# Tuning a minibinder against inosine-5'-monophosphate dehydrogenase

The binder covers a largely helical surface of archaeal inosine-5'-monophosphate dehydrogenase, where hydrophobic side chains lie among charged ones and neighbouring loops expose their backbone.

Target sequence, possibly a single domain: MKEIEELTVGDVMTRGVITVNVDDPVKKAAEVMKKYEISALLVLQKGEGIGVLTERDIICKVVADSKDASKTPVSTVMSHPLITVSPESSVDNAARLMRDNSIRRLIVTQKNKIAGIITESDIVRVEPELHLLIREKARMEISDAYSETERENRKEE

Starting binder, 81 residues: MEIMTLEEELEEIKKLLKELEKFRHFRDILKIMYRLFYRFAKRVKKSNKKYKYPAKNRLNNALRIFKKFLKEFLKIAKKKQ

Folding the sequences together gives this model.
């Protein structure tokens, strides 16, 4: 496991999750996705998160099958059950969990409460200049380690 | 929950950069940091009227990550002093 100073799920996630109800028509869910420019919604039943509806679910299970989005309930096309991760988990662990489960997003939970959502796209979209800072910090830490090692080697001579 | 505004996050980053300026060992990386700061400041000014929820969230996350690493660089700088 990487140390706490690496990027965490909490650093990268979208805080909060926009929702729809399990009985809502897919058209309403698509309108919410359009309004907020998001690709996934948490699906609620009686206030409890039970699944995720994605743009891919809509394309593959409604549009490709020529179903009427205004008459198709979210319940019939959503992905379930939820797969979750802690905000303290590393981004690397989240990416591996997505790969191992063949999914592109995770619901983030903290103390059994929904904290947010993290997507494969969120991980990829971390600003390139921030990656430069991460790399420069690692370089400085390596340089310090080499200098300390050379001082130790001289003493043993 | 206490949520800092984008402007408050940017101001805290500015203070950290000014502290880091006091340490001469970081001249080259400071150029990168100030370039990034300037770009983020520009985006914050645009965000009040042009950005929707996901873009504002991404900008907020970017500022928090930047602040996190500035604090780490400042720790490194203080150890070398």
């Amino acid at each position: 496991m990487k140390e706490i100073e690496e990027l965490t799920v909490g650093d990268v996630m979208t805080r909060g999750v926009i929702t729809v109800n399990v009985d809502d028509p897919v058209k309403k869910a698509a309108e919410v996705m359009k309004k907020y420019e998001i690709s996934a919604l948490l699906v609620l039943q009686k206030g409890e998160g039970i699944g995720v509806l994605t743009e891919r679910d809509i394309i593959c299970k409604v549009v490709a099958d020529s179903k009427d989005a205004s008459k198709t309930p979210v319940s019939t096309v959503m992905s379930h059950p939820l797969i979750t991760v802690s905000p303290e988990s590393s981004v690397d662990n989240a990416a591996r969990l997505m790969r191992d489960n063949s999914i592109r997003r995770l619901i983030v939970t903290q103390k059994n409460k929904i904290a947010g959502i993290i997507t494969e796209s969120d991980i990829v979209r971390v600003e390139p200049e921030l990656h430069l800072l991460i790399r420069e910090k690692a370089r400085m830490e390596i340089s310090d380690a080499y200098s300390e090692t050379e001082r130790e080697n001289r003493k043993e001579e | 929950m206490e949520i800092m505004t984008l402007e408050e996050e940017l101001e805290e980053i500015k203070k950290l950069l000014k502290e880091l300026e006091k340490f001469r060992h970081f001249r080259d990386i400071l150029k990168i940091m100030y370039r990034l700061f300037y770009r983020f400041a520009k985006r914050v000014k645009k965000s009040n009227k042009k950005y929707k929820y996901p873009a504002k969230n991404r900008l907020n996350n970017a500022l928090r990550i930047f602040k996190k690493f500035l604090k780490e660089f400042l720790k490194i700088a203080k150890k070398k002093q």

Every structure and binding outcome here comes from computation rather than experiment.

Binder helices 2 and 3 meet around target L130 and L133, with salt bridges toward the edges. Each step makes replacements in the working design, the best binder so far, and is compared with it.

## Step 1

Are L36→N and F66→Y together affinity-enhancing, affinity-reducing or neutral?

Prediction: Affinity-reducing.

Binder L36 in helix 2 rests on target E129 and L130, and binder F66 in helix 3 on target L130 and L133. The variant has no reliable pose, but polar groups plausibly suit this oily centre poorly.

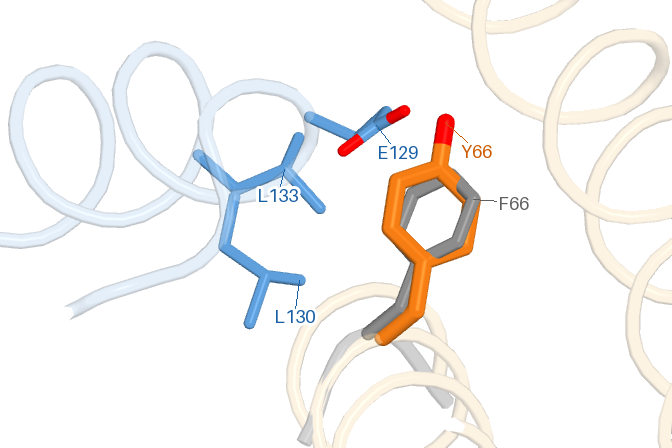
F66→Y near target E129, L130 and L133, with the old side chain gray, the new one orange and target residues blue. The close-ups each come from a single predicted structure, whose polar contacts are dashed; some don't hold up in repeat predictions, and the text doesn't count them.

## Step 2

Is M33→L with F73→R an upgrade?

Prediction: No, a large downgrade.

Binder M33 in helix 2 touches target L133, while F73 in helix 3 lies across target L133, E136, K137 and M140. The variant cannot be placed confidently. Arginine may be unwelcome between a leucine and a lysine.

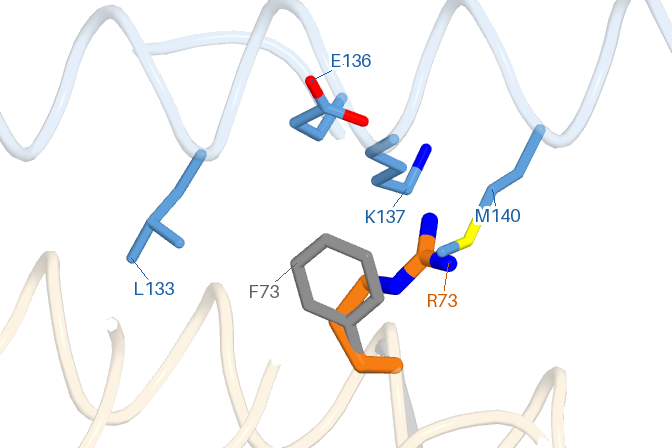
F73→R, overlaid on the earlier pose, with target L133, E136, K137 and M140.

## Step 3

How do R39→K and K80→R affect recognition of the target?

Prediction: Recognition improves.

Binder K39 in helix 2 keeps the salt bridge to target E129. At the end of helix 3, R80 keeps the bridge to target D144 and also leans on M140. That packing may outweigh binder K52 losing its bridge to target E37. Both replacements enter the working design.

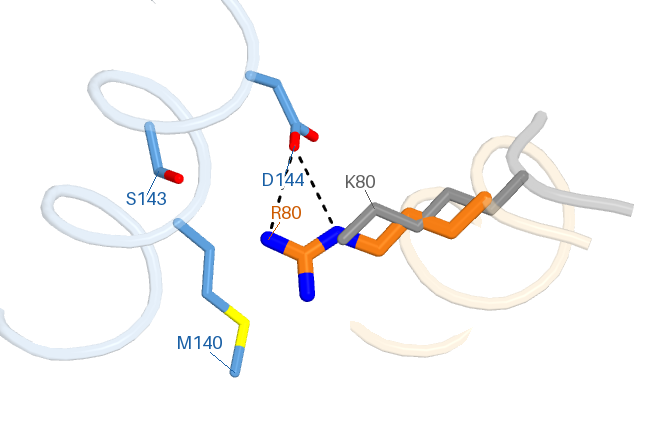
K80→R beside target M140, S143 and D144.

## Step 4

What do I29→Q and F73→W do to binding?

Prediction: Binding becomes much weaker.

Binder I29 in helix 2 shares target L133 and E136 with binder F73. No dependable pose emerges. Glutamine may be too polar here, or tryptophan too bulky.

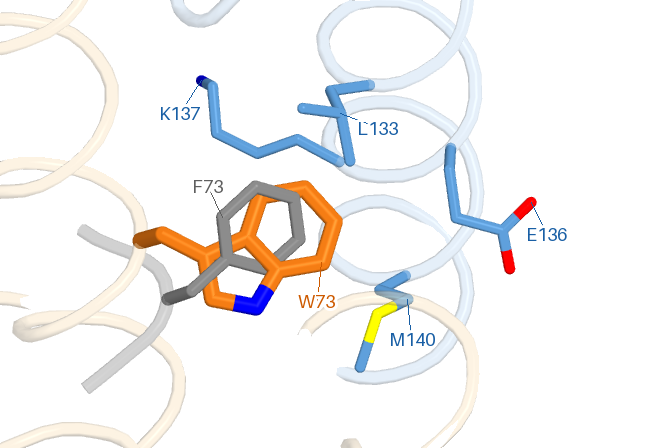
F73→W with target L133, E136, K137 and M140.

## Step 5

Do F26→N and R58→H raise affinity, lower it or leave it alone?

Prediction: They lower it sharply.

Binder F26, in a loop, covers target M140. R58 in helix 3 lies against target R125, so histidine could ease a repulsion, but asparagine gives up a hydrophobic ring. With the pose uncertain, the cause stays open.

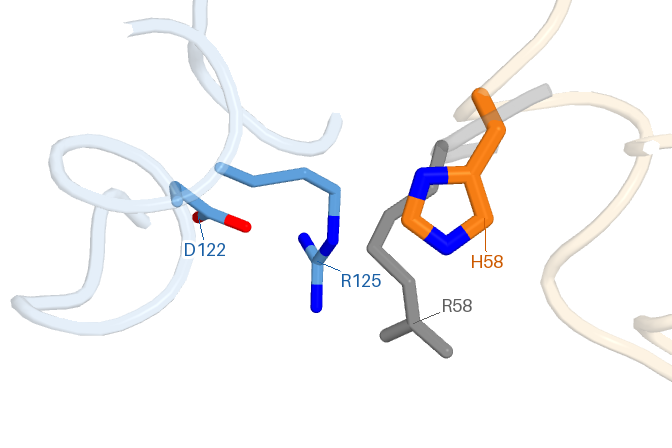
R58→H near target D122 and R125.

## Step 6

Do R43→L and Y53→R make an upgrade?

Prediction: No, a substantial downgrade.

Binder R43 in helix 2 pairs with target E127. Y53 in helix 3 rests on target T14 and I18 and hydrogen-bonds to the backbone of R15 and G16. The variant finds no convincing pose, perhaps because it surrenders both a charge pair and a ring.

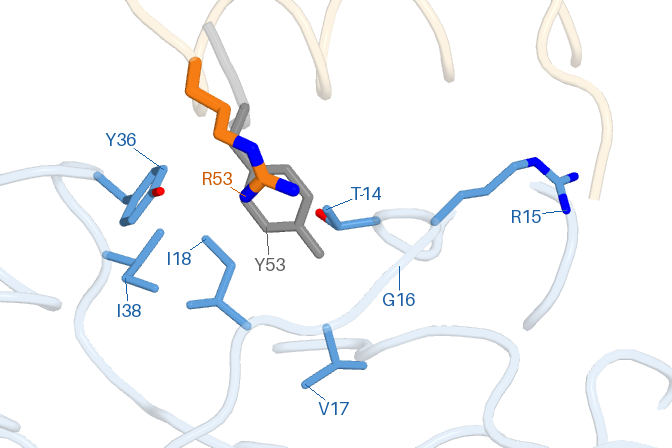
Y53→R with target T14, R15, G16, V17, I18, Y36 and I38.

## Step 7

What happens to recognition with M33→L and R80→F?

Prediction: Recognition suffers.

Binder L33 only grazes target L133. F80 keeps no lasting contact, whereas arginine reaches target M140 and D144. Binder I29 and L36 also lose packing. Methionine's reach and arginine's charge may both matter.

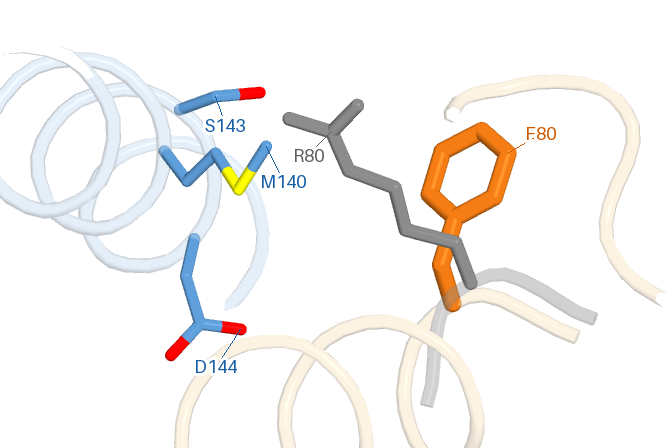
R80→F beside target M140, S143 and D144.

## Step 8

What consequence do F40→N and E72→S have for binding?

Prediction: It weakens greatly.

Binder F40 in helix 2 lies on target E127, and E72 in helix 3 against target K137. The variant's placement is unreliable, but these smaller side chains probably cover less surface.

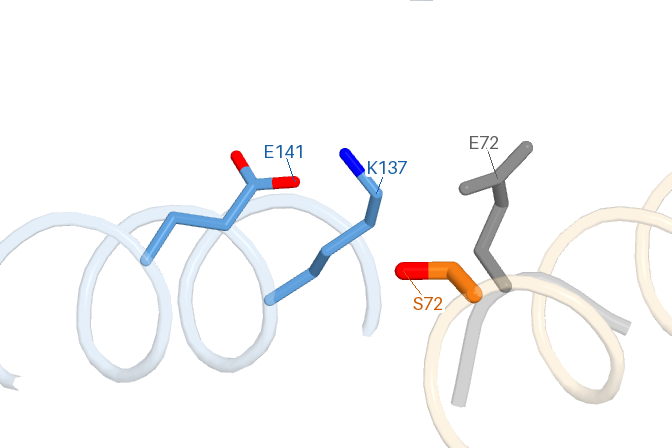
E72→S, overlaid on the earlier pose, with target K137 and E141.

## Step 9

Would you class L36→I with N57→Q as enhancing, reducing or neutral for affinity?

Prediction: Affinity-reducing.

Binder I36 keeps target E129 and gains L133 but loses E127 and L130. In helix 3, Q57 still touches target T14 but lacks asparagine's hydrogen bond to it, and binder Y53 loosens from that loop. Shape and length seem to matter even between similar residues.

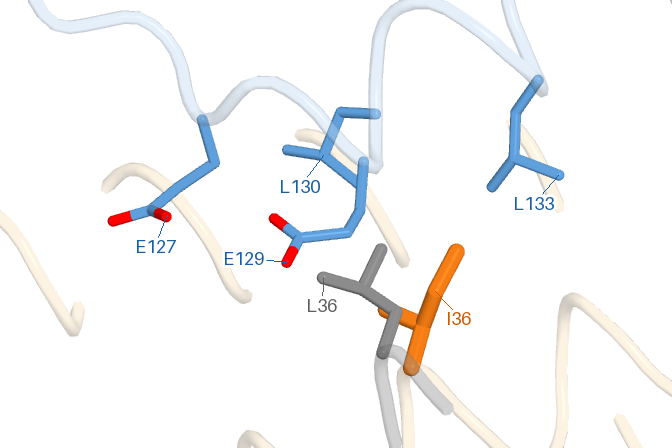
L36→I with target E127, E129, L130 and L133.

## Step 10

Is K68→R with F73→Y an upgrade?

Prediction: Yes, an upgrade.

Binder R68 in helix 3 preserves the salt bridge to target D11. Y73 still lies on target L133, K137 and M140, and adds hydrogen bonds to the backbone of L133 and K137. Binder E72 gains a bridge to target K137. The hydroxyl plausibly anchors the ring, though its contribution is not isolated. Both replacements are carried forward.

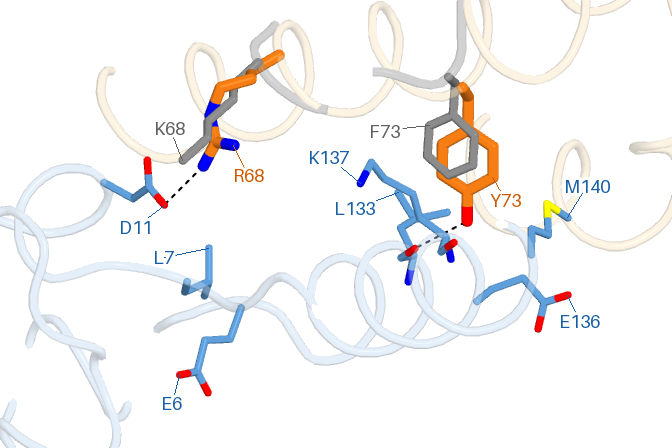
F73→Y and K68→R with target E6, L7, D11, L133, E136, K137 and M140.

## Step 11

How is recognition affected by F26→P and R58→H?

Prediction: It suffers badly.

Binder P26 scarcely reaches target M140, which phenylalanine covers. H58 hydrogen-bonds to target D122 and R125, but arginine's salt bridge to D122 disappears. Binder F66 also leaves target L130 and L133, suggesting that changes at the edge can unsettle the centre.

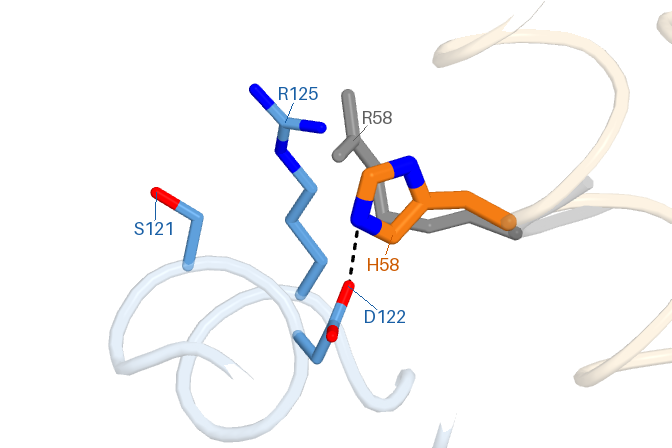
R58→H with target S121, D122 and R125.

## Step 12

How does binding respond to E72→L and Y73→F?

Prediction: It becomes weaker.

Binder L72 touches target K137 but cannot form glutamate's salt bridge. F73 keeps the packing without tyrosine's backbone hydrogen bonds. These losses apparently outweigh removing a like charge near target E5.

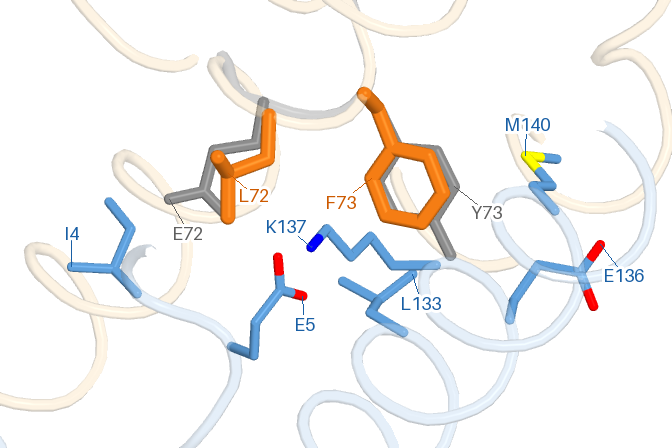
Y73→F and E72→L with target I4, E5, L133, E136, K137 and M140.

## Step 13

Are I65→F and R80→Q favorable, unfavorable or neutral for affinity?

Prediction: Strongly unfavorable.

Binder I65 in helix 3 sits on target L7, D11 and L130, and phenylalanine adds I4 and I134. Yet binder F66 loses its packing and N61 its bond to the backbone of target V12, so the ring may wedge the surfaces apart. Q80 trades the salt bridge with target D144 for a hydrogen bond.

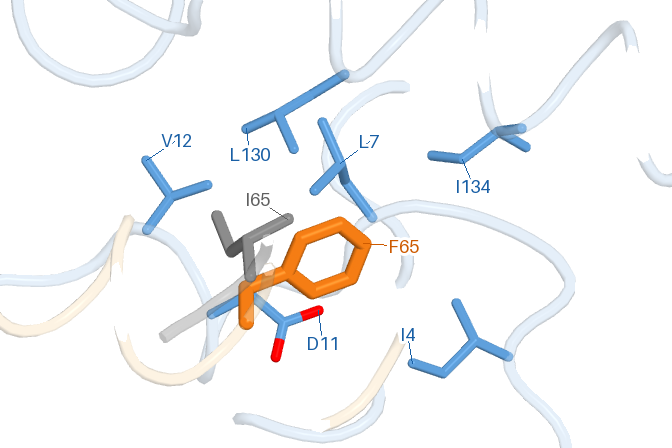
I65→F among target I4, L7, D11, V12, L130 and I134.

## Step 14

Would L36→V with F66→L count as an upgrade?

Prediction: No, a major downgrade.

Binder V36 keeps only target E129, losing E127 and L130, while L66 keeps target L130 but loses L133. Both remain hydrophobic, so the likely problem is an underfilled centre.

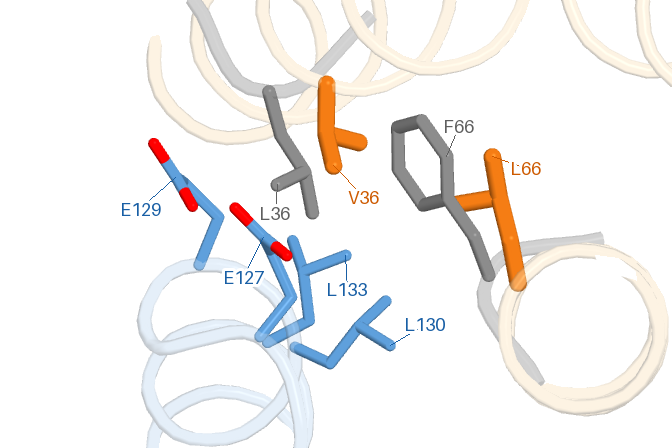
L36→V and F66→L with target E127, E129, L130 and L133.

## Step 15

What effect do L36→N and Y73→M have on recognition?

Prediction: Recognition suffers greatly.

Binder N36 leaves target L130 and merely brushes E129 and L132. M73 retains tyrosine's packing partners without its hydrogen bonds. Binder I29 and M33 lose target L133, suggesting that helix 2 sits less snugly.

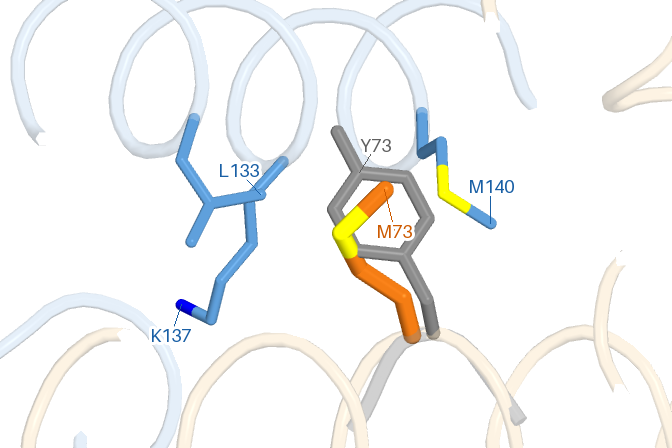
Y73→M, with the old binder overlaid on the new pose, near target L133, K137 and M140.

## Step 16

What follows for binding from R68→N and Y73→F?

Prediction: Binding weakens.

Short, neutral binder N68 loses the bridge to target D11 and finds no stable substitute. F73 loses target L133 and the backbone bonds, and binder E72 no longer bridges to target K137. The missing polar links probably explain the decline.

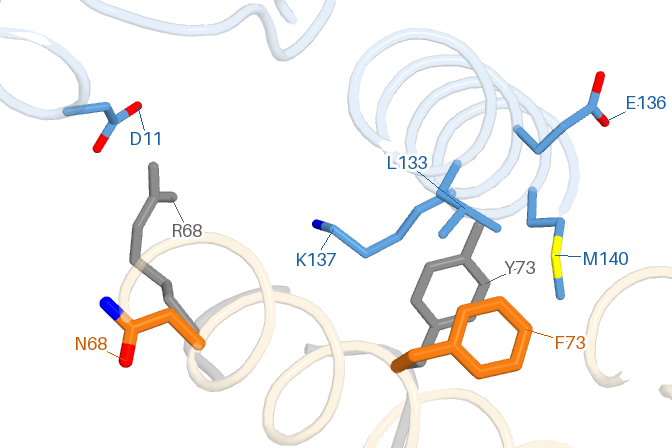
Y73→F and R68→N with target D11, L133, E136, K137 and M140.

## Step 17

Do N57→L and F69→R enhance affinity, reduce it or neither?

Prediction: They reduce it greatly.

Leucine cannot reproduce the side-chain hydrogen bond from binder N57 to target T14. F69 in helix 3 rests on target I134 and K137, likely a poor home for positive charge. No trustworthy pose is available to confirm either reason.

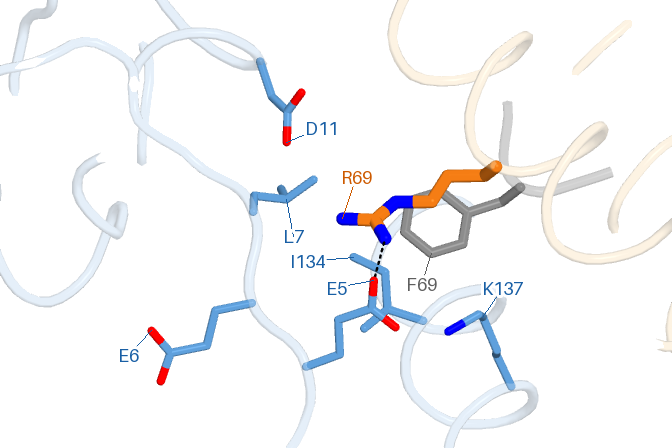
F69→R with target E5, E6, L7, D11, I134 and K137.

## Step 18

Are P54→K and F69→L an upgrade?

Prediction: Yes, they are.

Early in helix 3, binder P54 hardly meets target E37, whereas lysine hydrogen-bonds to target T14 and bridges to D122. L69 keeps target I134 and K137 and adds I4. Binder R58, R68 and E72 gain contacts too. The new charge pair, a closer hydrophobic fit or both may be responsible. Both replacements join the working design.

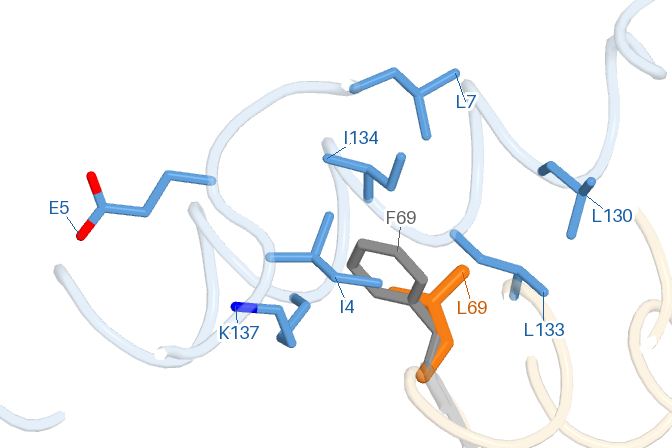
F69→L with target I4, E5, L7, L130, L133, I134 and K137.

## Step 19

How does recognition change with R58→Y and E72→Y?

Prediction: It suffers severely.

Binder Y58 hydrogen-bonds to the backbone of target R125 but gives up S121 and the D122 bridge. Y72 lies on target K137 and E141, losing the K137 bridge and contacts with E3 and I4. Rings seem poor substitutes for these charge pairs.

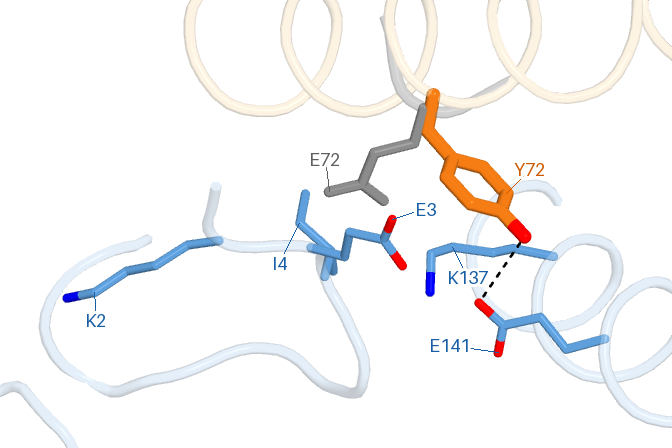
E72→Y with target K2, E3, I4, K137 and E141.

## What this target wants from a binder

The best design, from step 18, carries R39→K, P54→K, K68→R, F69→L, F73→Y and K80→R. It is predicted to bind far better than the start, with a confidently modelled interface.

Final binder: MEIMTLEEELEEIKKLLKELEKFRHFRDILKIMYRLFYKFAKRVKKSNKKYKYKAKNRLNNALRIFKRLLKEYLKIAKKRQ

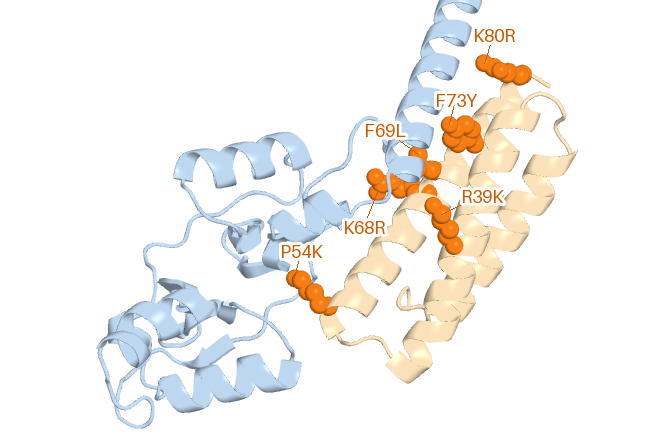
The whole final complex, with the target pale blue, the binder pale orange and side chains that differ from the start as orange spheres.

Because replacements come in pairs, single-position preferences remain inferences. The predictions favor a closely fitted hydrophobic centre: binder I29, M33, L36, I65 and F66 around target L130 and L133, with L69 on target I134 and F26 on M140. Binder Y73 combines packing with backbone hydrogen bonds, while N57 and N61 offer short amides to target V12, M13 and T14.

Around the rim, they favor complementary charges: binder K39 and R43 for target E129 and E127, K54 and R58 for target D122, R68 for target D11, R80 for target D144, and E72 for target K137.

They argue against shrinking binder 36 or 66, enlarging 65, putting arginine at 69 or 73, and removing the rim's salt bridges, even where a replacement makes new contacts of its own.